Student: The target is a GNAT family acetyltransferase from Solirubrobacter, with this sequence: MRIRHVRAHEAERLREIRLRSLATDPDAFGATFEGDASRPADWWERGARRSEQGGQRTFVIVDDADRWLGMALVRPDDESPGDAVINAMWVAPEARRQGMGRALLEACVEWAGERRFRAVNLAVRISNAPARAAYAAAGFAFERAERDEYRLKRRLV

The starting minibinder is: MKKYKTKEEAEKAFKKFAEKFAEWYFDGENEEELLKLFRELYDYFKKYDPEEFESYYEYLKDLLD

Predicted structure:
Amino acid sequence: MRIRHVRAHEAERLREIRLRSLATDPDAFGATFEGDASRPADWWERGARRSEQGGQRTFVIVDDADRWLGMALVRPDDESPGDAVINAMWVAPEARRQGMGRALLEACVEWAGERRFRAVNLAVRISNAPARAAYAAAGFAFERAERDEYRLKRRLV
Amino acid sequence: MKKYKTKEEAEKAFKKFAEKFAEWYFDGENEEELLKLFRELYDYFKKYDPEEFESYYEYLKDLLD
């Protein structure tokens, strides 16, 4: 298994992995399967183009058969200018505990560092103690609570 | 059964457990030590932080005897 980014022509595969994540772990996300399934094709096409062209990036876990087994989106954080934010972080059950979740996070952090962002932000459900422990070990520290989530930050400078 | 003499001692043990959990969570490593630490903290979790205990238990239950 390895990490690569979504290419401009891969919009349908981007839709498929996103919907799989929502179907498999619906409680991990604010978005819903039904909400994202109803998005028009051009919405996914824009996401795939943005990943290839820059300004944001969608990383995927791929195996030797080019099956997609995980994803993460990193982009400028509109709520915290000068920072990046990770969204849609997911690893398929069959790819877990093999270093790929850490590899996804580090790919996002590396992308943000190359673009000179000051930090990388993410949100995690307060009730999800295992994910909080995992993000803490990956260098993400508590910044604030907001509704049912903690907002975590990993500083790059 | 492990007994903790101070709040600080229990918090230190929990920090170590959380670090080992993260190593297992990401990499599948240190499973034996992780389970040992989880068992040592079992009564502490159930008494003082049952919601956090349940969250970790859902990940570990198939590995426990």

Tutor: All structures and binding outcomes here are predictions from modeled interfaces, not measurements.

Student: What happens with the binder swaps D27E and Y56H?

Tutor: Predicted binding is greatly reduced. In the starting design, our reference, D27 on helix 1 forms a salt bridge with target R102, while Y56 on helix 3 rests against target A129 and P130. Glutamate keeps the charge but is longer, and histidine offers a smaller ring. The variant cannot be placed reliably, so its contacts are unknown.

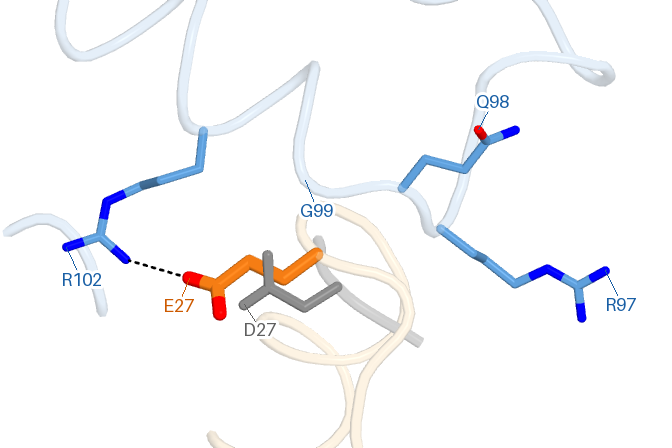
D27E near target R97, Q98, G99 and R102, with the old side chain gray, the new one orange and target residues blue. Dashes in these pictures mark polar contacts in a single prediction; the description keeps to bonds found in a majority of the models.

Student: How about F21W, E23V and F26L?

Tutor: The predicted effect is negative. F21 lies against target P130, F26 nestles among target G101, R102, L105, A134 and A138, and E23 has no lasting contact. Leucine might underfill that pocket, or tryptophan crowd the proline, but the binding geometry is too uncertain to say.

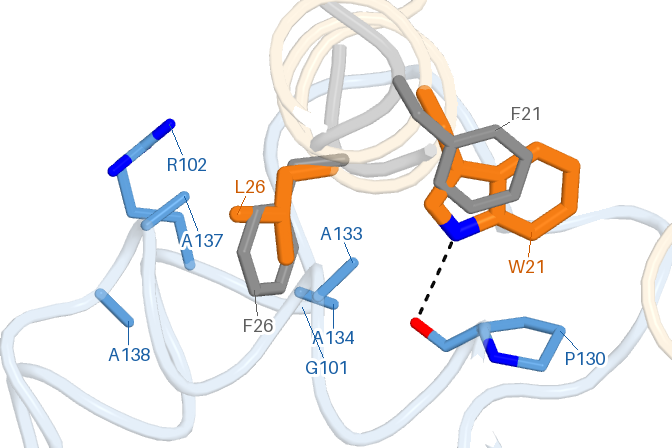
F26L and F21W near target G101, R102, P130 and A134.

Student: And E52I with Y56I?

Tutor: They are strongly disfavored by the calculation, and no dependable complex emerges. Isoleucine can supply neither E52's salt bridge to target R132 nor Y56's hydrogen bond to the backbone of target A129.

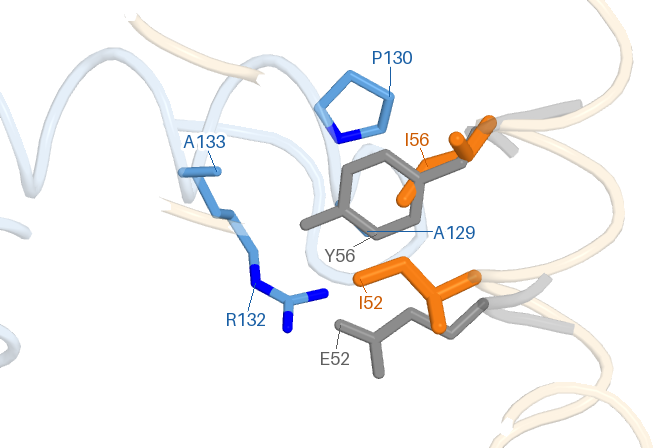
Y56I and E52I, overlaid on the reference pose, with target A129, P130 and R132.

Student: What do A22V and G28Q do?

Tutor: They are expected to reduce affinity sharply, leaving the placement unresolved. A22 grazes target R102, A133, A134 and A137, and G28, in the loop after helix 1, hydrogen-bonds backbone to backbone with target R97. Both are tiny, so added bulk may fit poorly.

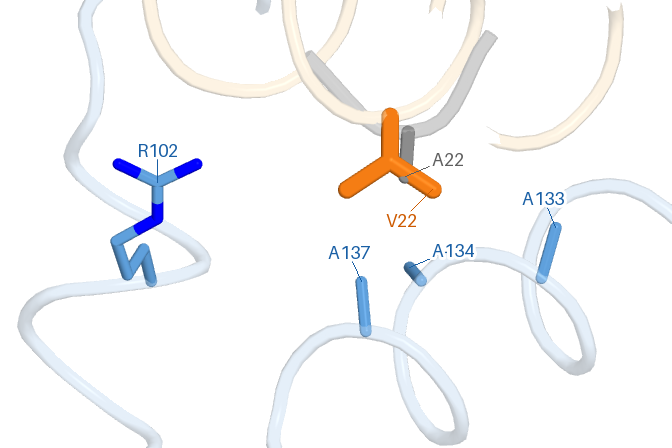
A22V beside target R102, A133, A134 and A137.

Student: What about F26W and S55A?

Tutor: Predicted binding is greatly improved, and this becomes the reference. W26 keeps the contacts with target G101, R102, L105 and A134 and the backbone bond to G99. It gives up target Q98 and A138, but reaches M89 and Y135 and hydrogen-bonds to the A134 backbone. A55 stays against target P130, losing serine's bonds to the target backbone at S127 and A129. The larger indole, with its NH donor, plausibly suits the pocket better, though the swaps share the credit.

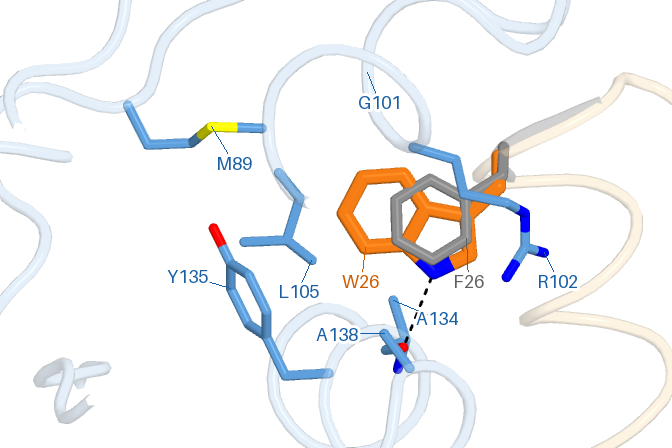
F26W among target M89, G101, R102, L105, A134 and Y135.

Student: How do A18Y, F21Y and A55L fare?

Tutor: They are predicted to impair binding severely. Y18 loses alanine's light touch on target A133, Y21 stays on target P130, and L55 shifts from that proline to target S127 and A129. Binder Y25 also loses its backbone bond to target R97. Extra bulk may unseat the helices, outweighing new contacts such as a restored salt bridge from E52 to target R132.

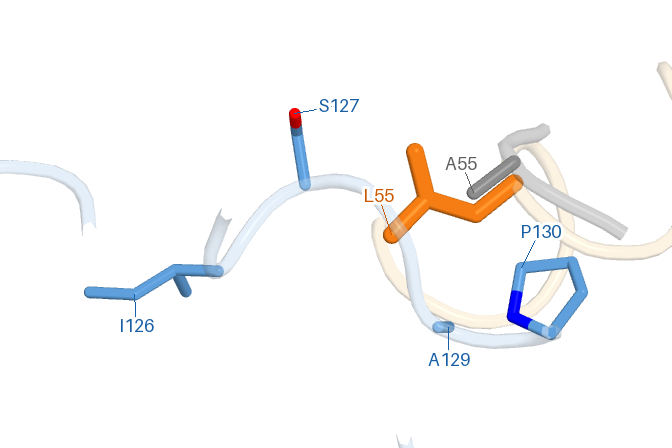
A55L near target I126, S127, A129 and P130.

Student: Suppose we make D49Y, A55S and Y59A.

Tutor: The predicted effect is strongly negative. Loop position 49 stays off the target, and S55 recovers its bond to the backbone of target S127. However, Y59's ring leaned on target P130, which alanine hardly reaches. Uncovering the proline may contribute.

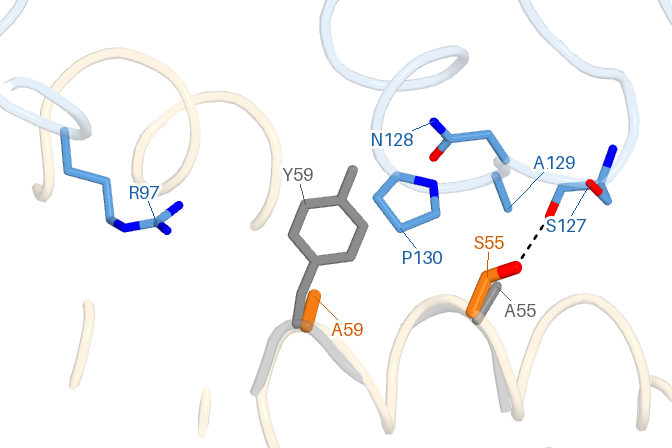
A55S and Y59A near target R97, S127 and P130.

Student: And D27Q, Y56L and Y59S?

Tutor: Predicted binding is much reduced. Neutral Q27 loses the salt bridge to target R102. L56 still meets target A129 and P130, but S59 only skims the proline and A55 leaves it. Binder Y25 gains contact with target P130 and A131, apparently too little to compensate.

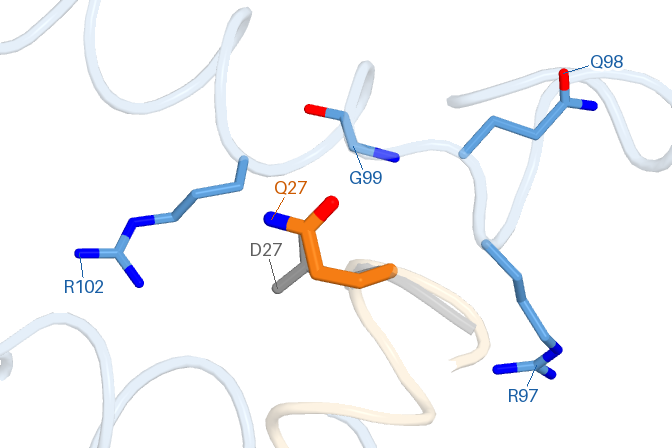
D27Q with target R97, Q98, G99 and R102.

Student: What comes of A18E and A22R?

Tutor: They are heavily disfavored by the calculation. E18 only brushes target A133, as alanine did. R22 presses on target A133 and A137, while binder Y56 loses target A129. Those alanines offer no charge partner, and a long arginine may wedge the surfaces apart.

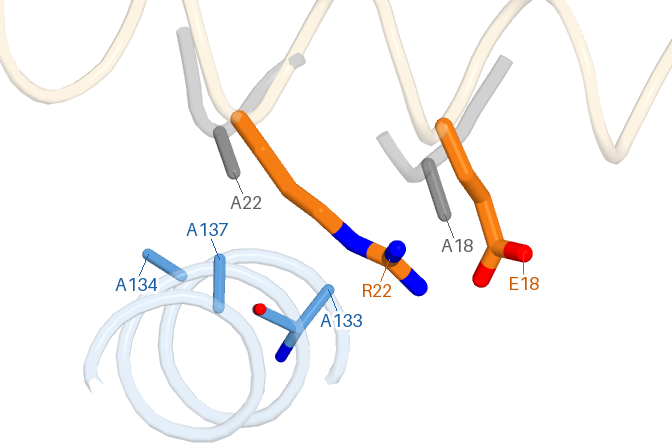
A22R and A18E facing target A133, A134 and A137.

Student: How about F21Y, Y25L and E52D?

Tutor: They are expected to reduce affinity. Y21 remains on target P130, and D52 gains a salt bridge to target R132. L25 keeps a backbone bond to target R97 but loses tyrosine's contact with target A134. That missing ring or the added hydroxyl at 21 could be the cost.

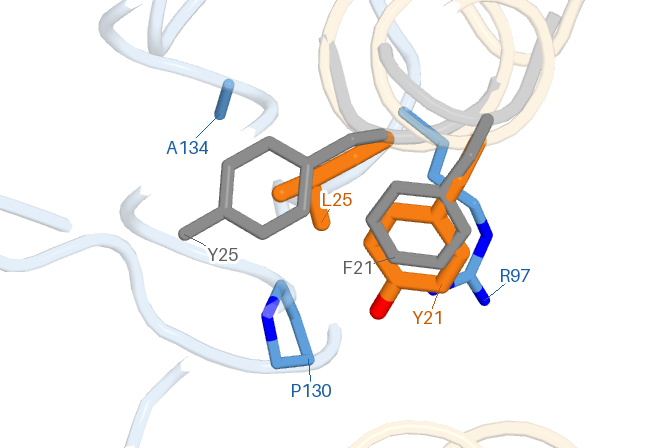
Y25L and F21Y with target R97, P130 and A134.

Student: And Y25N with Y59W?

Tutor: Predicted binding is drastically reduced, with no trustworthy arrangement to inspect. Small, polar asparagine replaces the ring lying on target A134, and a bulkier ring replaces the one on target P130. Either could disturb the fit.

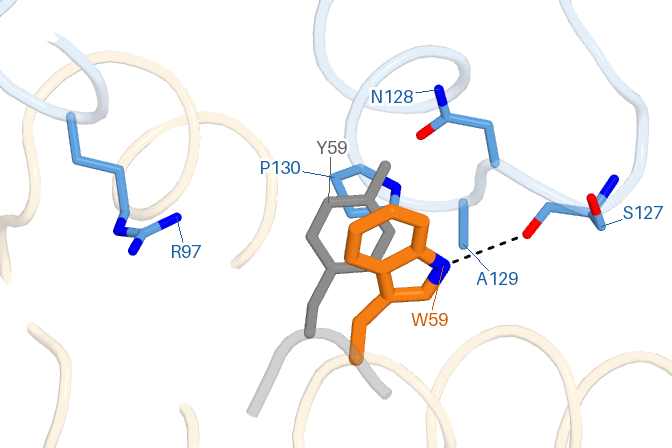
Y59W near target R97, S127, A129 and P130.

Student: What do Y42E and E54K do?

Tutor: Predicted binding is essentially unchanged, so the reference stays. Neither position 42 on helix 2 nor 54 on helix 3 engages the target steadily, before or after, which may explain the tolerance.

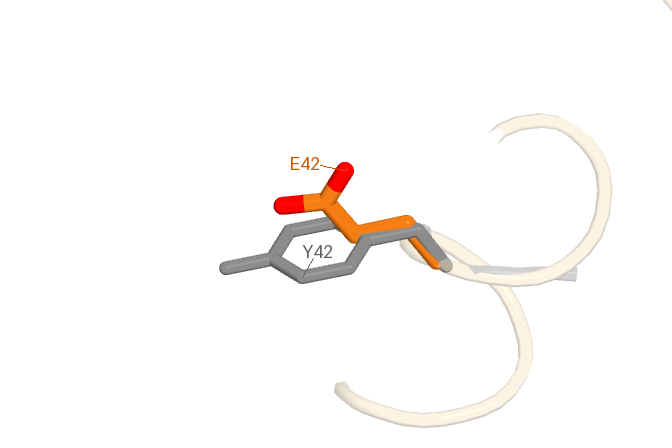
Y42E, with no target residue close enough to draw.

Student: What about D27N and G28Y?

Tutor: The pair is predicted to impair binding badly. N27 resembles aspartate but is uncharged, and the salt bridge to target R102 disappears. Y28 spreads over target R96 through G99, yet binder W24 loses its hold on target R97, and Y25 and W26 lose backbone bonds to target R97 and G99. The new ring seems to displace established contacts.

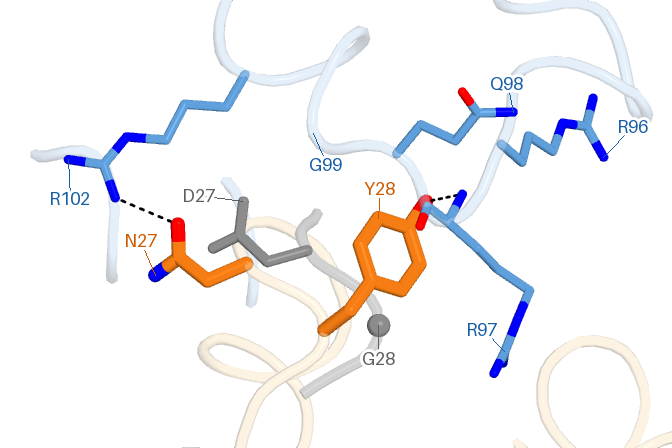
G28Y and D27N beside target R96 through G99 and R102.

Student: And A22M with W24V?

Tutor: The predicted effect is severely negative, and the binder's position becomes uncertain. Methionine adds length where alanine sat close to target A133, A134 and A137, while valine removes the broad ring that lay against target R97. Crowding and lost packing are both plausible.

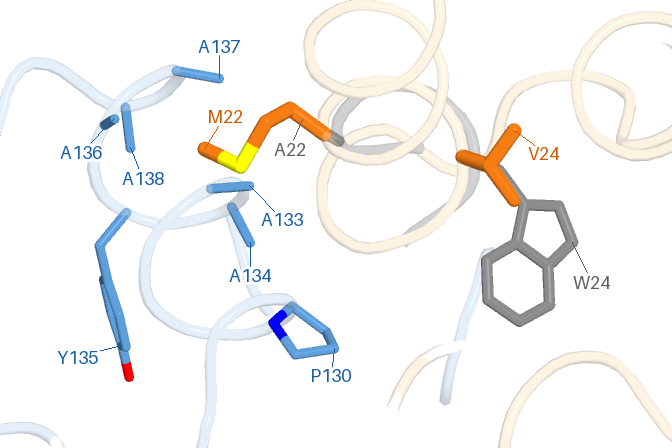
A22M and W24V, overlaid on the reference pose, with target P130, A133, A134 and A137.

Student: How do E52D and E54K fare together?

Tutor: They are expected to enhance affinity, giving a new reference. D52 keeps its contact with target A129 and makes a salt bridge to target R132 that E52 lacked in the previous reference. K54 stays clear of the target. The shorter acid may be better positioned, although neither swap appears alone.

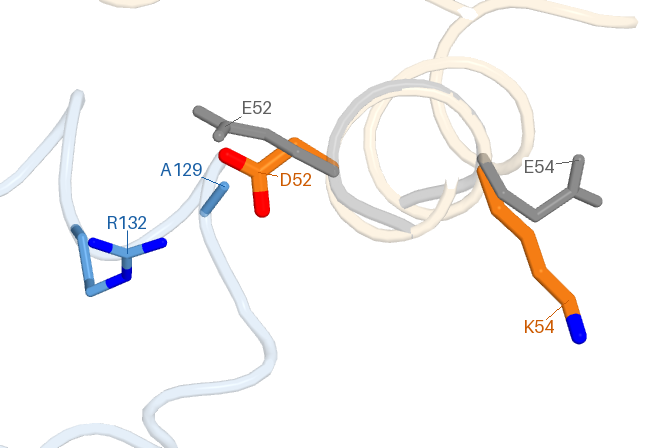
E52D and E54K, with target A129 and R132.

Student: What happens with F21M and Y56P?

Tutor: Predicted binding is steeply reduced. M21 adds target A129 and A133 to its P130 contact, but P56 retains only A129. Elsewhere, contacts are reshuffled: binder A22 and W24 gain some, while W26 loses target M89, D52 loses A129 and A55 loses P130. Proline lacks a backbone NH and may distort helix 3.

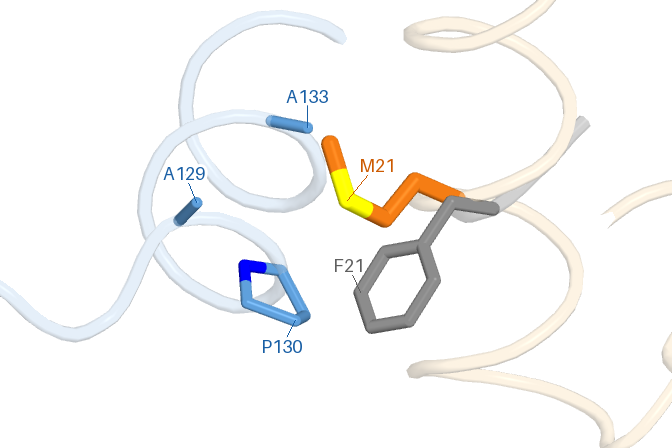
F21M near target A129, P130 and A133.

Student: And W24F, Y44F and Y56F?

Tutor: They are expected to reduce affinity greatly, and no credible pose results. F24 offers a smaller ring to target R97. The other swaps remove hydroxyls, one off the interface on helix 2 and one beside target A129 and P130. The cause is unclear.

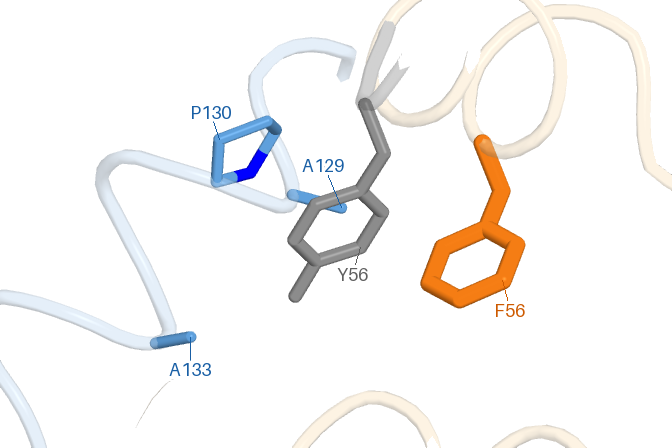
Y56F, overlaid on the reference pose, with target A129, P130 and A133.

Student: What about F45L, Y56F and Y59E?

Tutor: This design is favored by the calculation and becomes the reference. F56 adds target A133 to A129 and P130, a nonpolar patch that suits phenylalanine. E59 still lies on target P130 and gains a salt bridge to target R97, while binder Y25 now reaches P130 too. Position 45 on helix 2 stays off the target. No swap is isolated, but F56 is evidently acceptable here, casting suspicion on W24F or Y44F in the previous design.

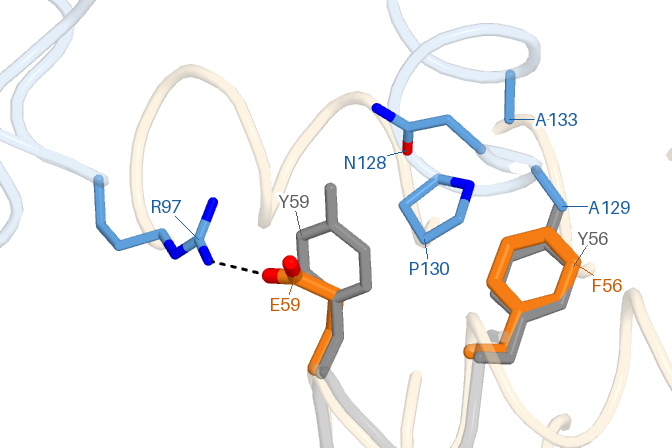
Y56F and Y59E with target R97, A129, P130 and A133.

Student: Which design is best overall?

Tutor: That one, with a confidently modeled interface and predicted binding far better than at the start. It carries F26W, F45L, E52D, E54K, S55A, Y56F and Y59E: MKKYKTKEEAEKAFKKFAEKFAEWYWDGENEEELLKLFRELYDYLKKYDPEDFKAFYEELKDLLD

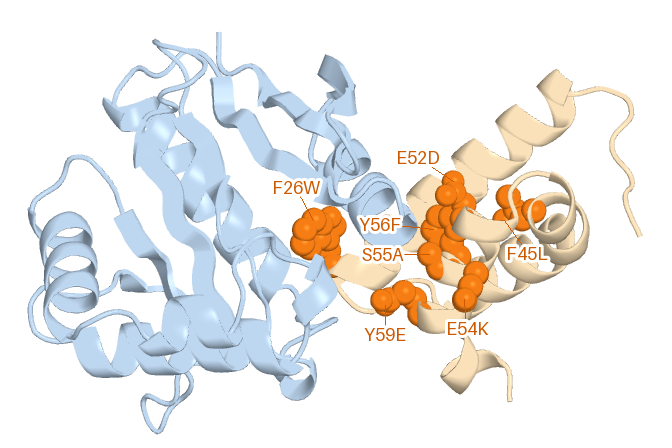
The final complex, with the target pale blue, the binder pale orange and side chains that differ from the start as orange spheres.

Student: So what does this target want from a binder?

Tutor: The predictions favor tryptophan at binder position 26, in the pocket formed by target M89, G101, R102, L105, A134 and Y135. They favor aromatic rings at 21, 25 and 56 around target P130 and its neighboring alanines, with a small alanine at 55. Target R97 is met by binder W24 and the backbones of Y25 and G28. Acidic side chains pair with the target's arginines: D27 with R102, D52 with R132 and E59 with R97.

The calculation disfavors designs that enlarge binder positions 18, 22, 28 or 55, shrink the rings at 24, 25 or 26, replace D27, put proline at 56, or leave 59 too short to cover target P130. Because the swaps come in groups, each preference is an inference, and extra contacts are no guarantee of better predicted binding when existing ones are lost.